Side-chain replacements in a nanobody against a Mor domain protein

The target is a Mor transcription activator domain-containing protein from Campylobacterales.

Target sequence: MSVVTNKDIFEEFTRRIREDGATDDELMEEYGGMPIYVPSWNLNGRNNLIIQDFKEGLNPKALKFKYNLSLGRIYEIIKDVREPGLF

Starting nanobody, numbered sequentially along the chain: QVQLVESGGGLVQAGGSLRLSCAASGNIGRIISRGWYRQTPGSQRELVATITRDDRNPAGNTNYVDSVKGRFTISGDNAKNTVYLQMSSLKPEDTAVYYCNLAILNYETRDFENYWGQGTQVTVSS

Predicted starting complex, target first:
Amino acid sequence: MSVVTNKDIFEEFTRRIREDGATDDELMEEYGGMPIYVPSWNLNGRNNLIIQDFKEGLNPKALKFKYNLSLGRIYEIIKDVREPGLF
Amino acid sequence: QVQLVESGGGLVQAGGSLRLSCAASGNIGRIISRGWYRQTPGSQRELVATITRDDRNPAGNTNYVDSVKGRFTISGDNAKNTVYLQMSSLKPEDTAVYYCNLAILNYETRDFENYWGQGTQVTVSS
């Protein structure tokens, strides 16, 4: 008796679309009513790396290039560790 | 775990060339970014060149600090899990410790991991 994981289901669902060109009707027949868990990444971990790199001296432009994010997103992530400019 | 081994640094006269190599081994996972950074004593670490994953560009986005554009080229060899920095027209201000970096997404932990090499000294004499 094998155990099918949520990751296995998600990977097959996406393969059906990208490789087989499955139609909406085909997907609804095969998966209708099935909850599909989409695996998530630990974005807190990414943000911690960005903060660590900033503390080691990488400026926001370097962080934007390294992580392929917008400058606005970089500034949001590092806001609590930036040098305080005002009261 | 990932290990990085840098090589190719050394002493060279101004105008000369060097090729830095960084070989990665271990469970590399999904590469987010790979590249070269440099640092002089008393200064902060500076990005030199990167190749960063972009879903809309399978080759990745290549970026350079302005001071090395046209002189340095970053490239990769996926078969050897190695990233290179070809440095040409070297100047005394390029003197620094050069670090390779690999930022990955570990598929087993679903976590982002950042790996730095130990650094290789590049010295450009005038």

Every structure and every effect on binding described here is predicted by computation, not measured.

Step 1. Ala103Arg and Phe112Trp, both in the nanobody's CDR3, give a far poorer predicted binder than the starting design, which remains the baseline. Ala103 only grazes target Lys66, while Phe112 lies against target Asn42, Leu43, Gly45 and Arg46. The variant has no reliable pose. A positive charge beside the lysine or an oversized ring in the phenylalanine's place could be responsible, but the pair cannot be separated.

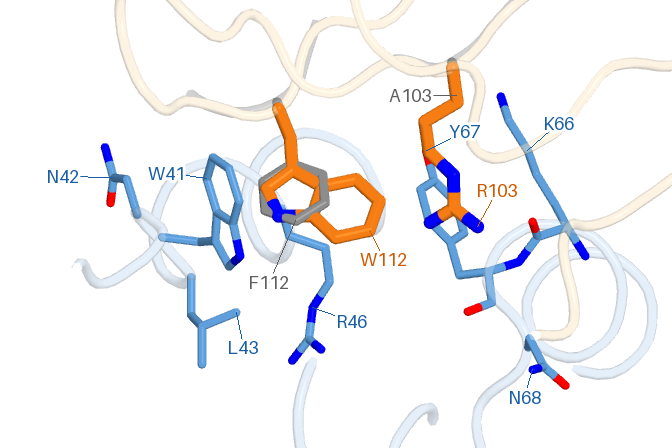
Phe112Trp and Ala103Arg, overlaid on the baseline pose near target Trp41, Arg46 and Lys66, with old side chains gray, new ones orange and target residues blue. Here and below, any dashes link polar atoms that lie close in one sampled model; the text follows the consensus of the predictions, so the two can differ.

Step 2. Arg53Gln, in CDR2, leaves the modelled interface about as it was and is not kept. Arginine and glutamine both hydrogen-bond to target Asn68 through their backbone. Because the bond uses main-chain atoms, the arginine's length and charge appear to matter little.

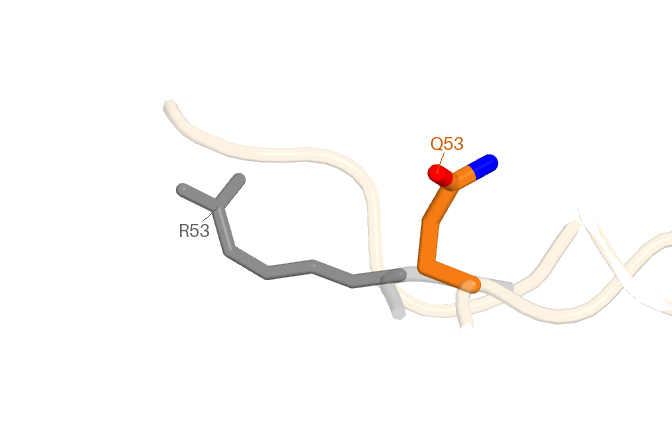
Arg53Gln, with no target residue near enough to be drawn.

Step 3. With Tyr107Ile in CDR3, predicted binding is essentially unchanged, and the baseline stands. The tyrosine packs against Trp41 in a target loop, whereas isoleucine only brushes that residue and target Lys7. An aromatic ring at this position seems dispensable.

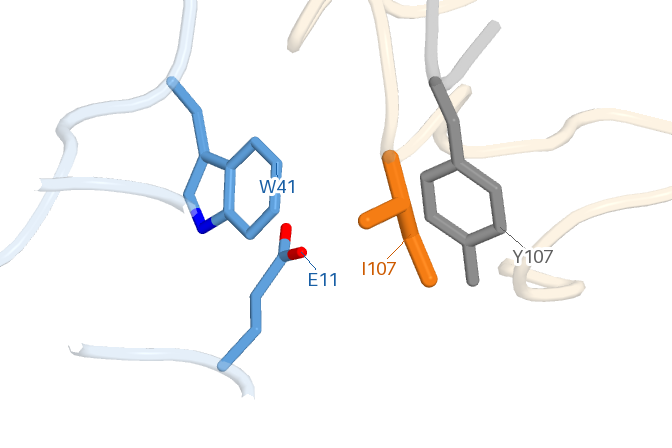
Tyr107Ile beside target Glu11 and Trp41.

Step 4. Asn101Tyr, also in CDR3, yields a better predicted binder and becomes the baseline. Asparagine hydrogen-bonds to target Lys66; tyrosine packs against it instead, as a ring can along the hydrocarbon stem of a lysine. Nanobody Ile32 and Asn114 gain packing and a hydrogen bond, respectively, with target Tyr67. Meanwhile nanobody Thr52 loses its hold on target Lys66, and Asn114 leaves target Leu49. The benefit may lie in this wider rearrangement as much as in the ring.

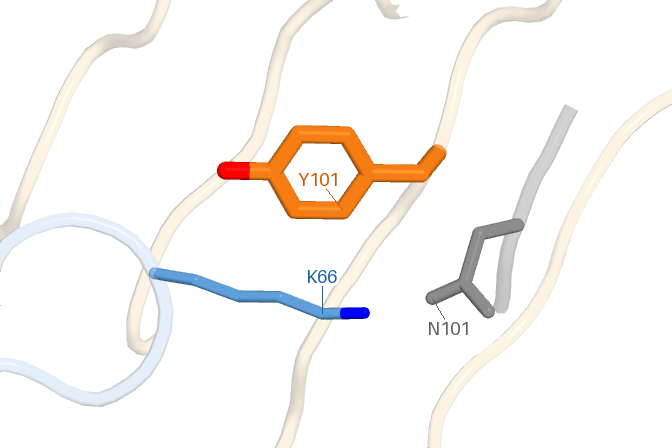
Asn101Tyr next to target Lys66.

Step 5. When Ala103Leu is combined with Tyr107Leu, the modelled interface improves, and both are carried forward. Where alanine scarcely reaches target Lys66, Leu103 packs against both it and target Tyr67. Leu107 keeps the tyrosine's contact with target Trp41. Nanobody Phe112 picks up packing on target Asn42 and Leu43, and nanobody Asn114 switches its hydrogen bond from target Tyr67 to Lys66. Filling the space at 103 with a nonpolar side chain is a plausible explanation, although neither replacement is tested alone.

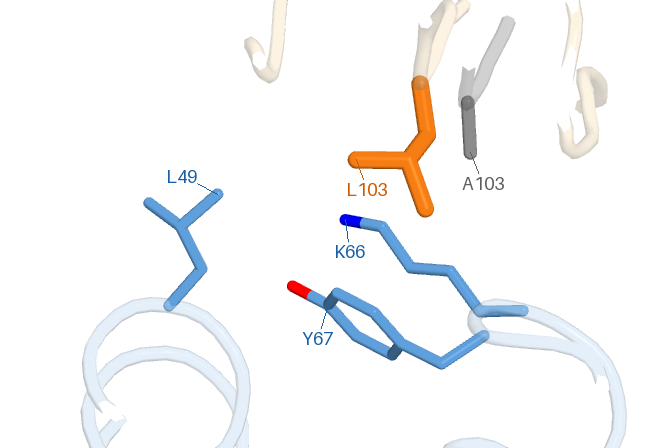
Ala103Leu among target Leu49, Lys66 and Tyr67.

Step 6. Leu103Pro with Phe112Ser makes a much poorer predicted binder, and the pair is discarded. In the baseline, Leu103 covers target Lys66 and Tyr67, and Phe112 rests on target Trp41, Asn42, Leu43 and Arg46. No dependable pose emerges for the variant. Serine removes a broad nonpolar surface and proline restricts the CDR3 backbone, so either could account for the loss.

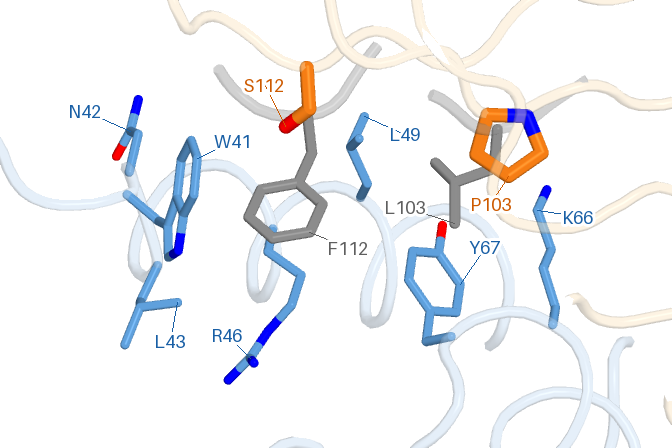
Phe112Ser and Leu103Pro, superimposed on the baseline pose near target Leu43, Arg46, Lys66 and Tyr67.

Step 7. Leu105Gly, in CDR3, makes no appreciable difference to predicted binding and is not adopted. Leucine packs on target Trp41, which glycine hardly touches. However, nanobody Arg30 now packs on that tryptophan, and the backbone of nanobody Glu108 hydrogen-bonds to target Lys7. Nanobody Ile32 loses target Tyr67, and Phe112 loses target Asn42 and Leu43. The gains and losses apparently balance.

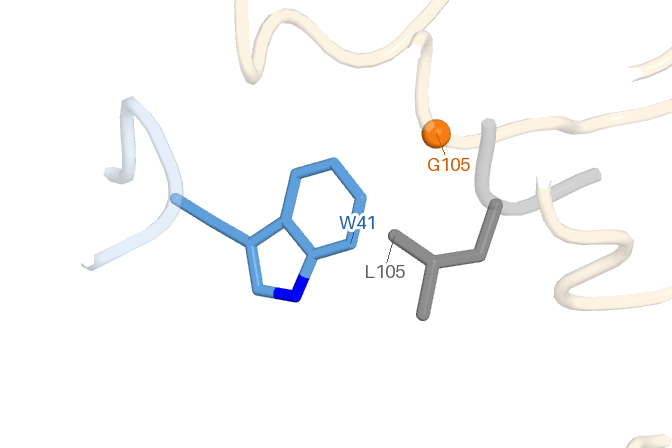
Leu105Gly beside target Trp41.

Step 8. The modelled interface deteriorates sharply with Arg30Lys in CDR1 and Tyr101Arg in CDR3, so the baseline is retained. Arg30 has only a glancing contact with target Trp41, while Tyr101 packs against target Lys66. The variant cannot be placed with confidence. Arg30Lys preserves charge, so suspicion falls more on the new positive charge beside the target lysine, but this remains an inference.

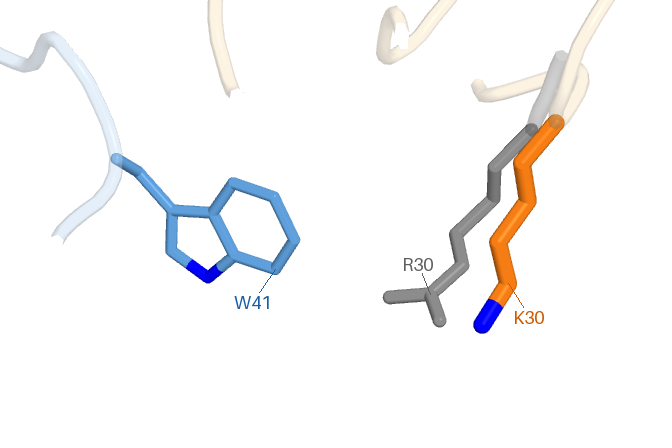
Arg30Lys, laid over the baseline pose near target Trp41.

Step 9. Arg110Tyr, in CDR3, is neither a better nor a poorer predicted binder, and the arginine stays. Both residues pack on target Pro39 and Trp41 and form a backbone-to-backbone hydrogen bond with target Asn42. Tyrosine adds packing on target Lys7 and a hydrogen bond to target Glu11. The contacts do not explain why these additions bring no gain.

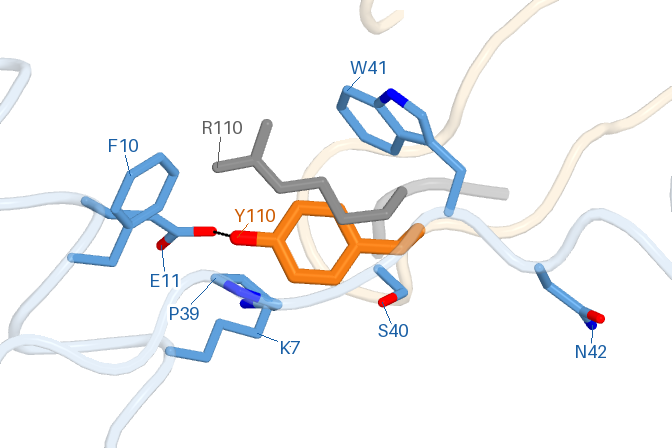
Arg110Tyr with target Lys7, Glu11, Pro39, Trp41 and Asn42.

Step 10. Ser33Ile, in CDR1, produces a far poorer predicted binder and is rejected. The serine sits against target Lys66 and hydrogen-bonds to its backbone; with isoleucine, no credible pose is found. Isoleucine lacks the hydroxyl and brings a branched hydrocarbon group up to the target's main chain, so it probably both forfeits the bond and crowds the site.

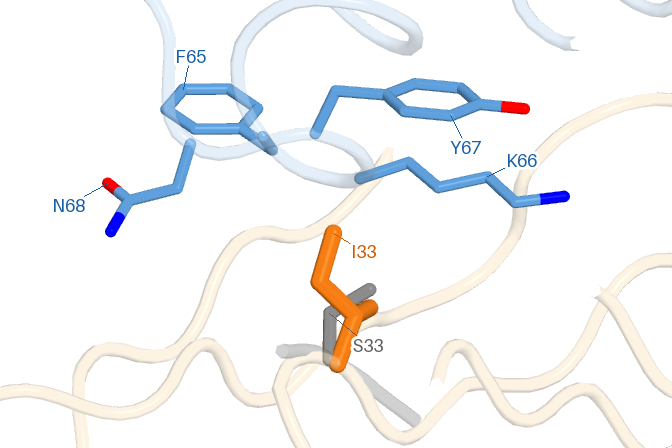
Ser33Ile, overlaid on the baseline pose beside target Phe65, Lys66, Tyr67 and Asn68.

Step 11. Under Arg53Gly, Leu105Glu, Arg110Gly and Asp111Asn together, the modelled interface deteriorates severely, and none is kept. In the baseline, Arg53 bonds to target Asn68, Leu105 and Arg110 pack on target Trp41, and Arg110 and Asp111 hydrogen-bond to target Asn42. The variant's pose is too uncertain to interpret. Glycines can loosen loops, and glutamate is a poor partner for a tryptophan face, but no single cause can be assigned.

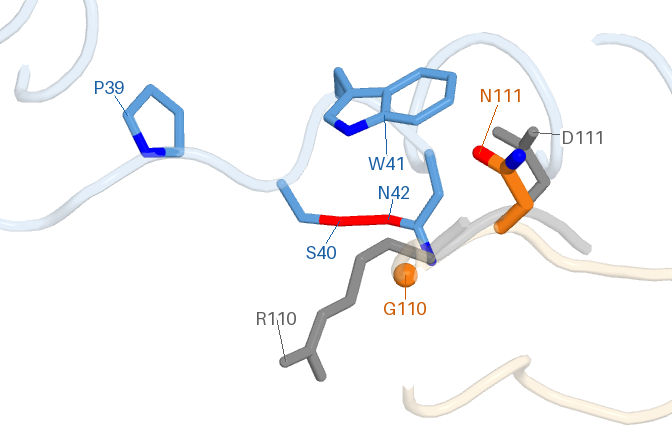
Arg110Gly and Asp111Asn near target Pro39, Ser40, Trp41 and Asn42.

Step 12. Ser33Arg paired with Asn114His gives a much poorer predicted binder, leaving the baseline in place. Ser33 and the CDR3 residue Asn114 both hydrogen-bond to target Lys66, and Asn114 also packs on target Leu49. The variant settles into no trustworthy pose. A long, positive side chain at 33 probably fits badly beside the lysine, although the histidine may contribute.

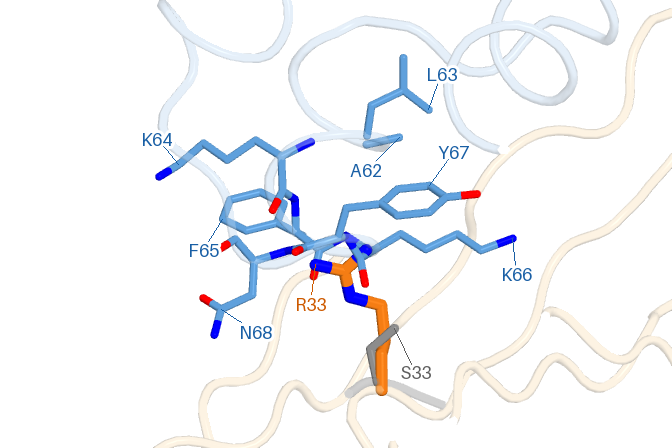
Ser33Arg, superimposed on the baseline pose along target Ala62 to Asn68.

Step 13. Ile32Leu, Ser33Pro, Arg110Gly and Asp111Thr cause the modelled interface to deteriorate greatly and are dropped. These replacements disturb two regions at once: Ile32 and Ser33 meet target Tyr67 and Lys66, while Arg110 and Asp111 hold the target loop from Pro39 to Asn42. Without a reliable pose, the effects cannot be apportioned, though losing the serine hydroxyl could be enough.

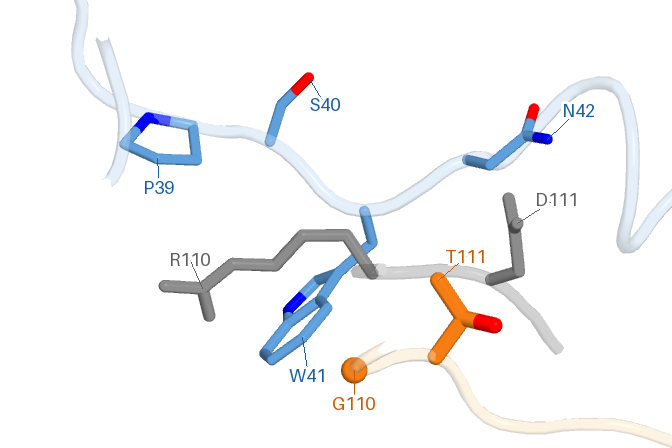
Arg110Gly and Asp111Thr, laid over the baseline pose near target Pro39, Trp41 and Asn42.

Step 14. Ser33Phe with Tyr101Phe is a far poorer predicted binder and is set aside. Both original residues contact target Lys66, and the variant has no convincing pose. Position 101 keeps its ring and loses only a hydroxyl that makes no hydrogen bond to the target. Position 33 exchanges a bonding hydroxyl for a bulky ring, making it the likelier cause.

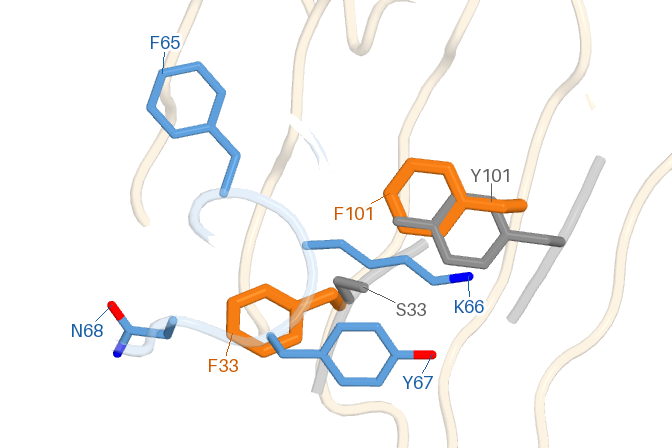
Ser33Phe and Tyr101Phe beside target Phe65, Lys66, Tyr67 and Asn68.

Step 15. After Leu105Ala, the modelled interface holds steady, and the baseline does not change. Alanine still packs on target Trp41, as leucine does. Taken with the glycine in step 7, this suggests that position 105 needs little bulk.

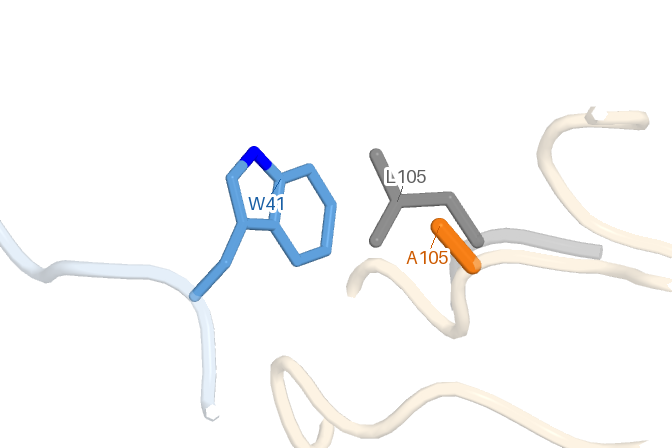
Leu105Ala next to target Trp41.

Step 16. Ser33Ala gives a much poorer predicted binder and is not kept. Alanine retains the packing on target Lys66 but cannot make the hydrogen bond to its backbone. Nanobody Ile32 also loses target Tyr67, and Arg53 loses target Asn68. New hydrogen bonds from nanobody Asn114 to target Asp53 and Tyr67 do not compensate. Since alanine is smaller than serine, crowding cannot explain this result, which points to the hydroxyl itself.

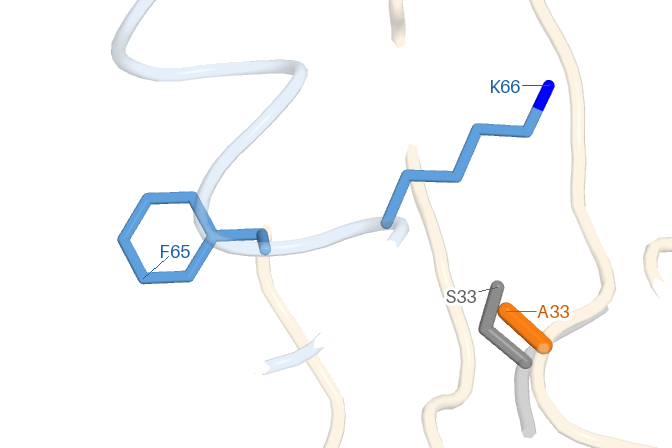
Ser33Ala beside target Phe65 and Lys66.

Step 17. With Thr52Pro, Tyr101Asn, Leu103Phe and Glu108Val, the modelled interface deteriorates, and the baseline is kept. In CDR2, proline gives up the threonine's hydrogen bond to the backbone of target Phe65 and its packing on target Asn68; the neighbouring Arg53 also loses its bond. Asn101 only grazes target Lys66, and Val108 loses the glutamate's faint contact with target Lys7. The salt bridge from nanobody Arg45 to target Glu56 disappears, and nanobody Arg110 comes close to the like-charged target Lys7. Phe103 keeps the leucine's contacts and adds target Leu49, but this apparently cannot offset the losses.

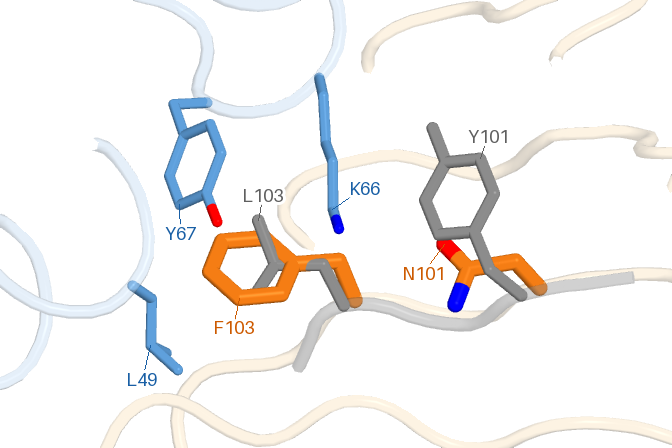
Leu103Phe and Tyr101Asn among target Leu49, Lys66 and Tyr67.

Step 18. Tyr101Asn, Ile104Gln, Leu105Gly and Glu108Arg together make a better predicted binder, which becomes the baseline. Asn101 trades the tyrosine's packing for a hydrogen bond to target Lys66. Position 104 has no persistent target contact before or after. Gly105 nearly lets go of target Trp41, nanobody Arg30 packs there, and the backbone of Arg108 hydrogen-bonds to target Lys7. Nanobody Leu47 gains packing on target Phe65 and Asn114 bonds to target Asp53, while the Arg45 salt bridge to target Glu56 is lost. Leu105Gly alone is neutral despite similar new contacts at 30 and 108, so the gain seems to depend on the other replacements or on the combination.

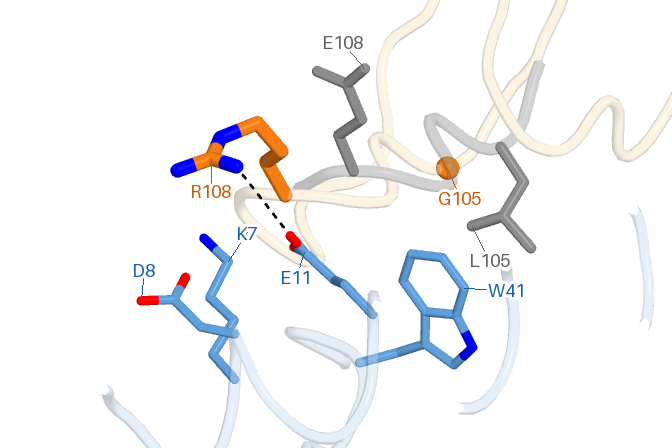
Glu108Arg and Leu105Gly near target Lys7, Asp8, Glu11 and Trp41.

Step 19. Ile32Pro with Arg110Trp yields a poorer predicted binder and is not carried forward. Proline abandons the isoleucine's packing on target Tyr67. Trp110 keeps the arginine's contacts with target Pro39, Trp41 and Asn42, and exchanges target Ser40 for Lys7 and Phe10. Elsewhere, nanobody Arg30 leaves target Trp41, and Thr52 and Arg53 lose their hydrogen bonds to target Phe65 and Asn68. These losses in CDR1 and CDR2 suggest that the proline is responsible, though it is not tested alone.

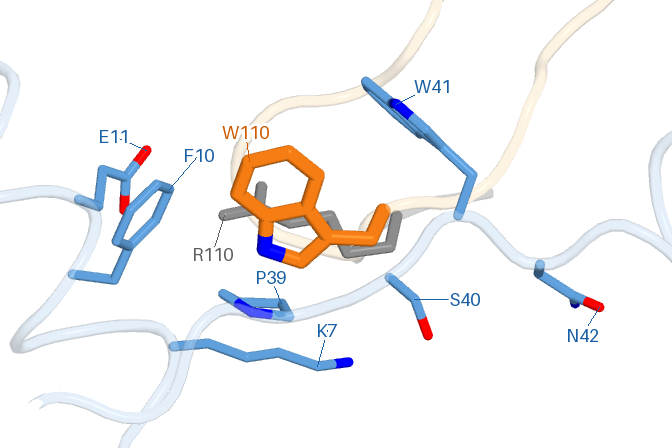
Arg110Trp with target Lys7, Phe10, Pro39, Trp41 and Asn42.

The best design is the baseline from step 18. It carries Ala103Leu, Ile104Gln, Leu105Gly, Tyr107Leu and Glu108Arg, with position 101 restored to asparagine. It is a far better predicted binder than the starting nanobody, although confidence in its modelled interface is only moderate.

Final sequence: QVQLVESGGGLVQAGGSLRLSCAASGNIGRIISRGWYRQTPGSQRELVATITRDDRNPAGNTNYVDSVKGRFTISGDNAKNTVYLQMSSLKPEDTAVYYCNLLQGNLRTRDFENYWGQGTQVTVSS

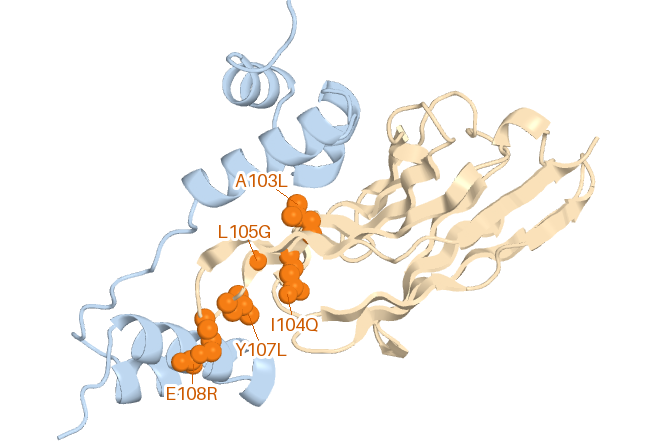
The final complex, with the target pale blue, the nanobody pale orange and side chains that differ from the start as orange spheres.

The predictions favor a binder that closely surrounds the helical target residues Phe65, Lys66 and Tyr67. The clearest preference is for serine at nanobody position 33, where a small hydroxyl-bearing side chain reaches the backbone of target Lys66. Around it, the best model has nonpolar Ile32 and Leu103 on target Tyr67, Thr52 bonded to the backbone of target Phe65, and Asn114 bonded to target Asp53 and Lys66. Position 101 can meet the lysine with asparagine or tyrosine, depending on its surroundings. Framework residues Tyr37, Arg45, Leu47 and Asn63 extend the packing over target Leu58, Ala62 and Phe65.

At the target loop from Pro39 to Asn42, the predictions favor keeping nanobody Phe112 for packing, Asp111 for hydrogen bonding and a large side chain at 110, either arginine or tyrosine. The evidence for Asp111 and Phe112 comes only from combined replacements. Positions 105 and 107 tolerate smaller side chains, and position 53 accepts glutamine.

The predictions disfavor every replacement tried at Ser33. With less certainty, because these changes never occur alone, they also argue against arginine at 101 or 103 beside target Lys66, glycine at 110, and proline at 32, 52 or 103.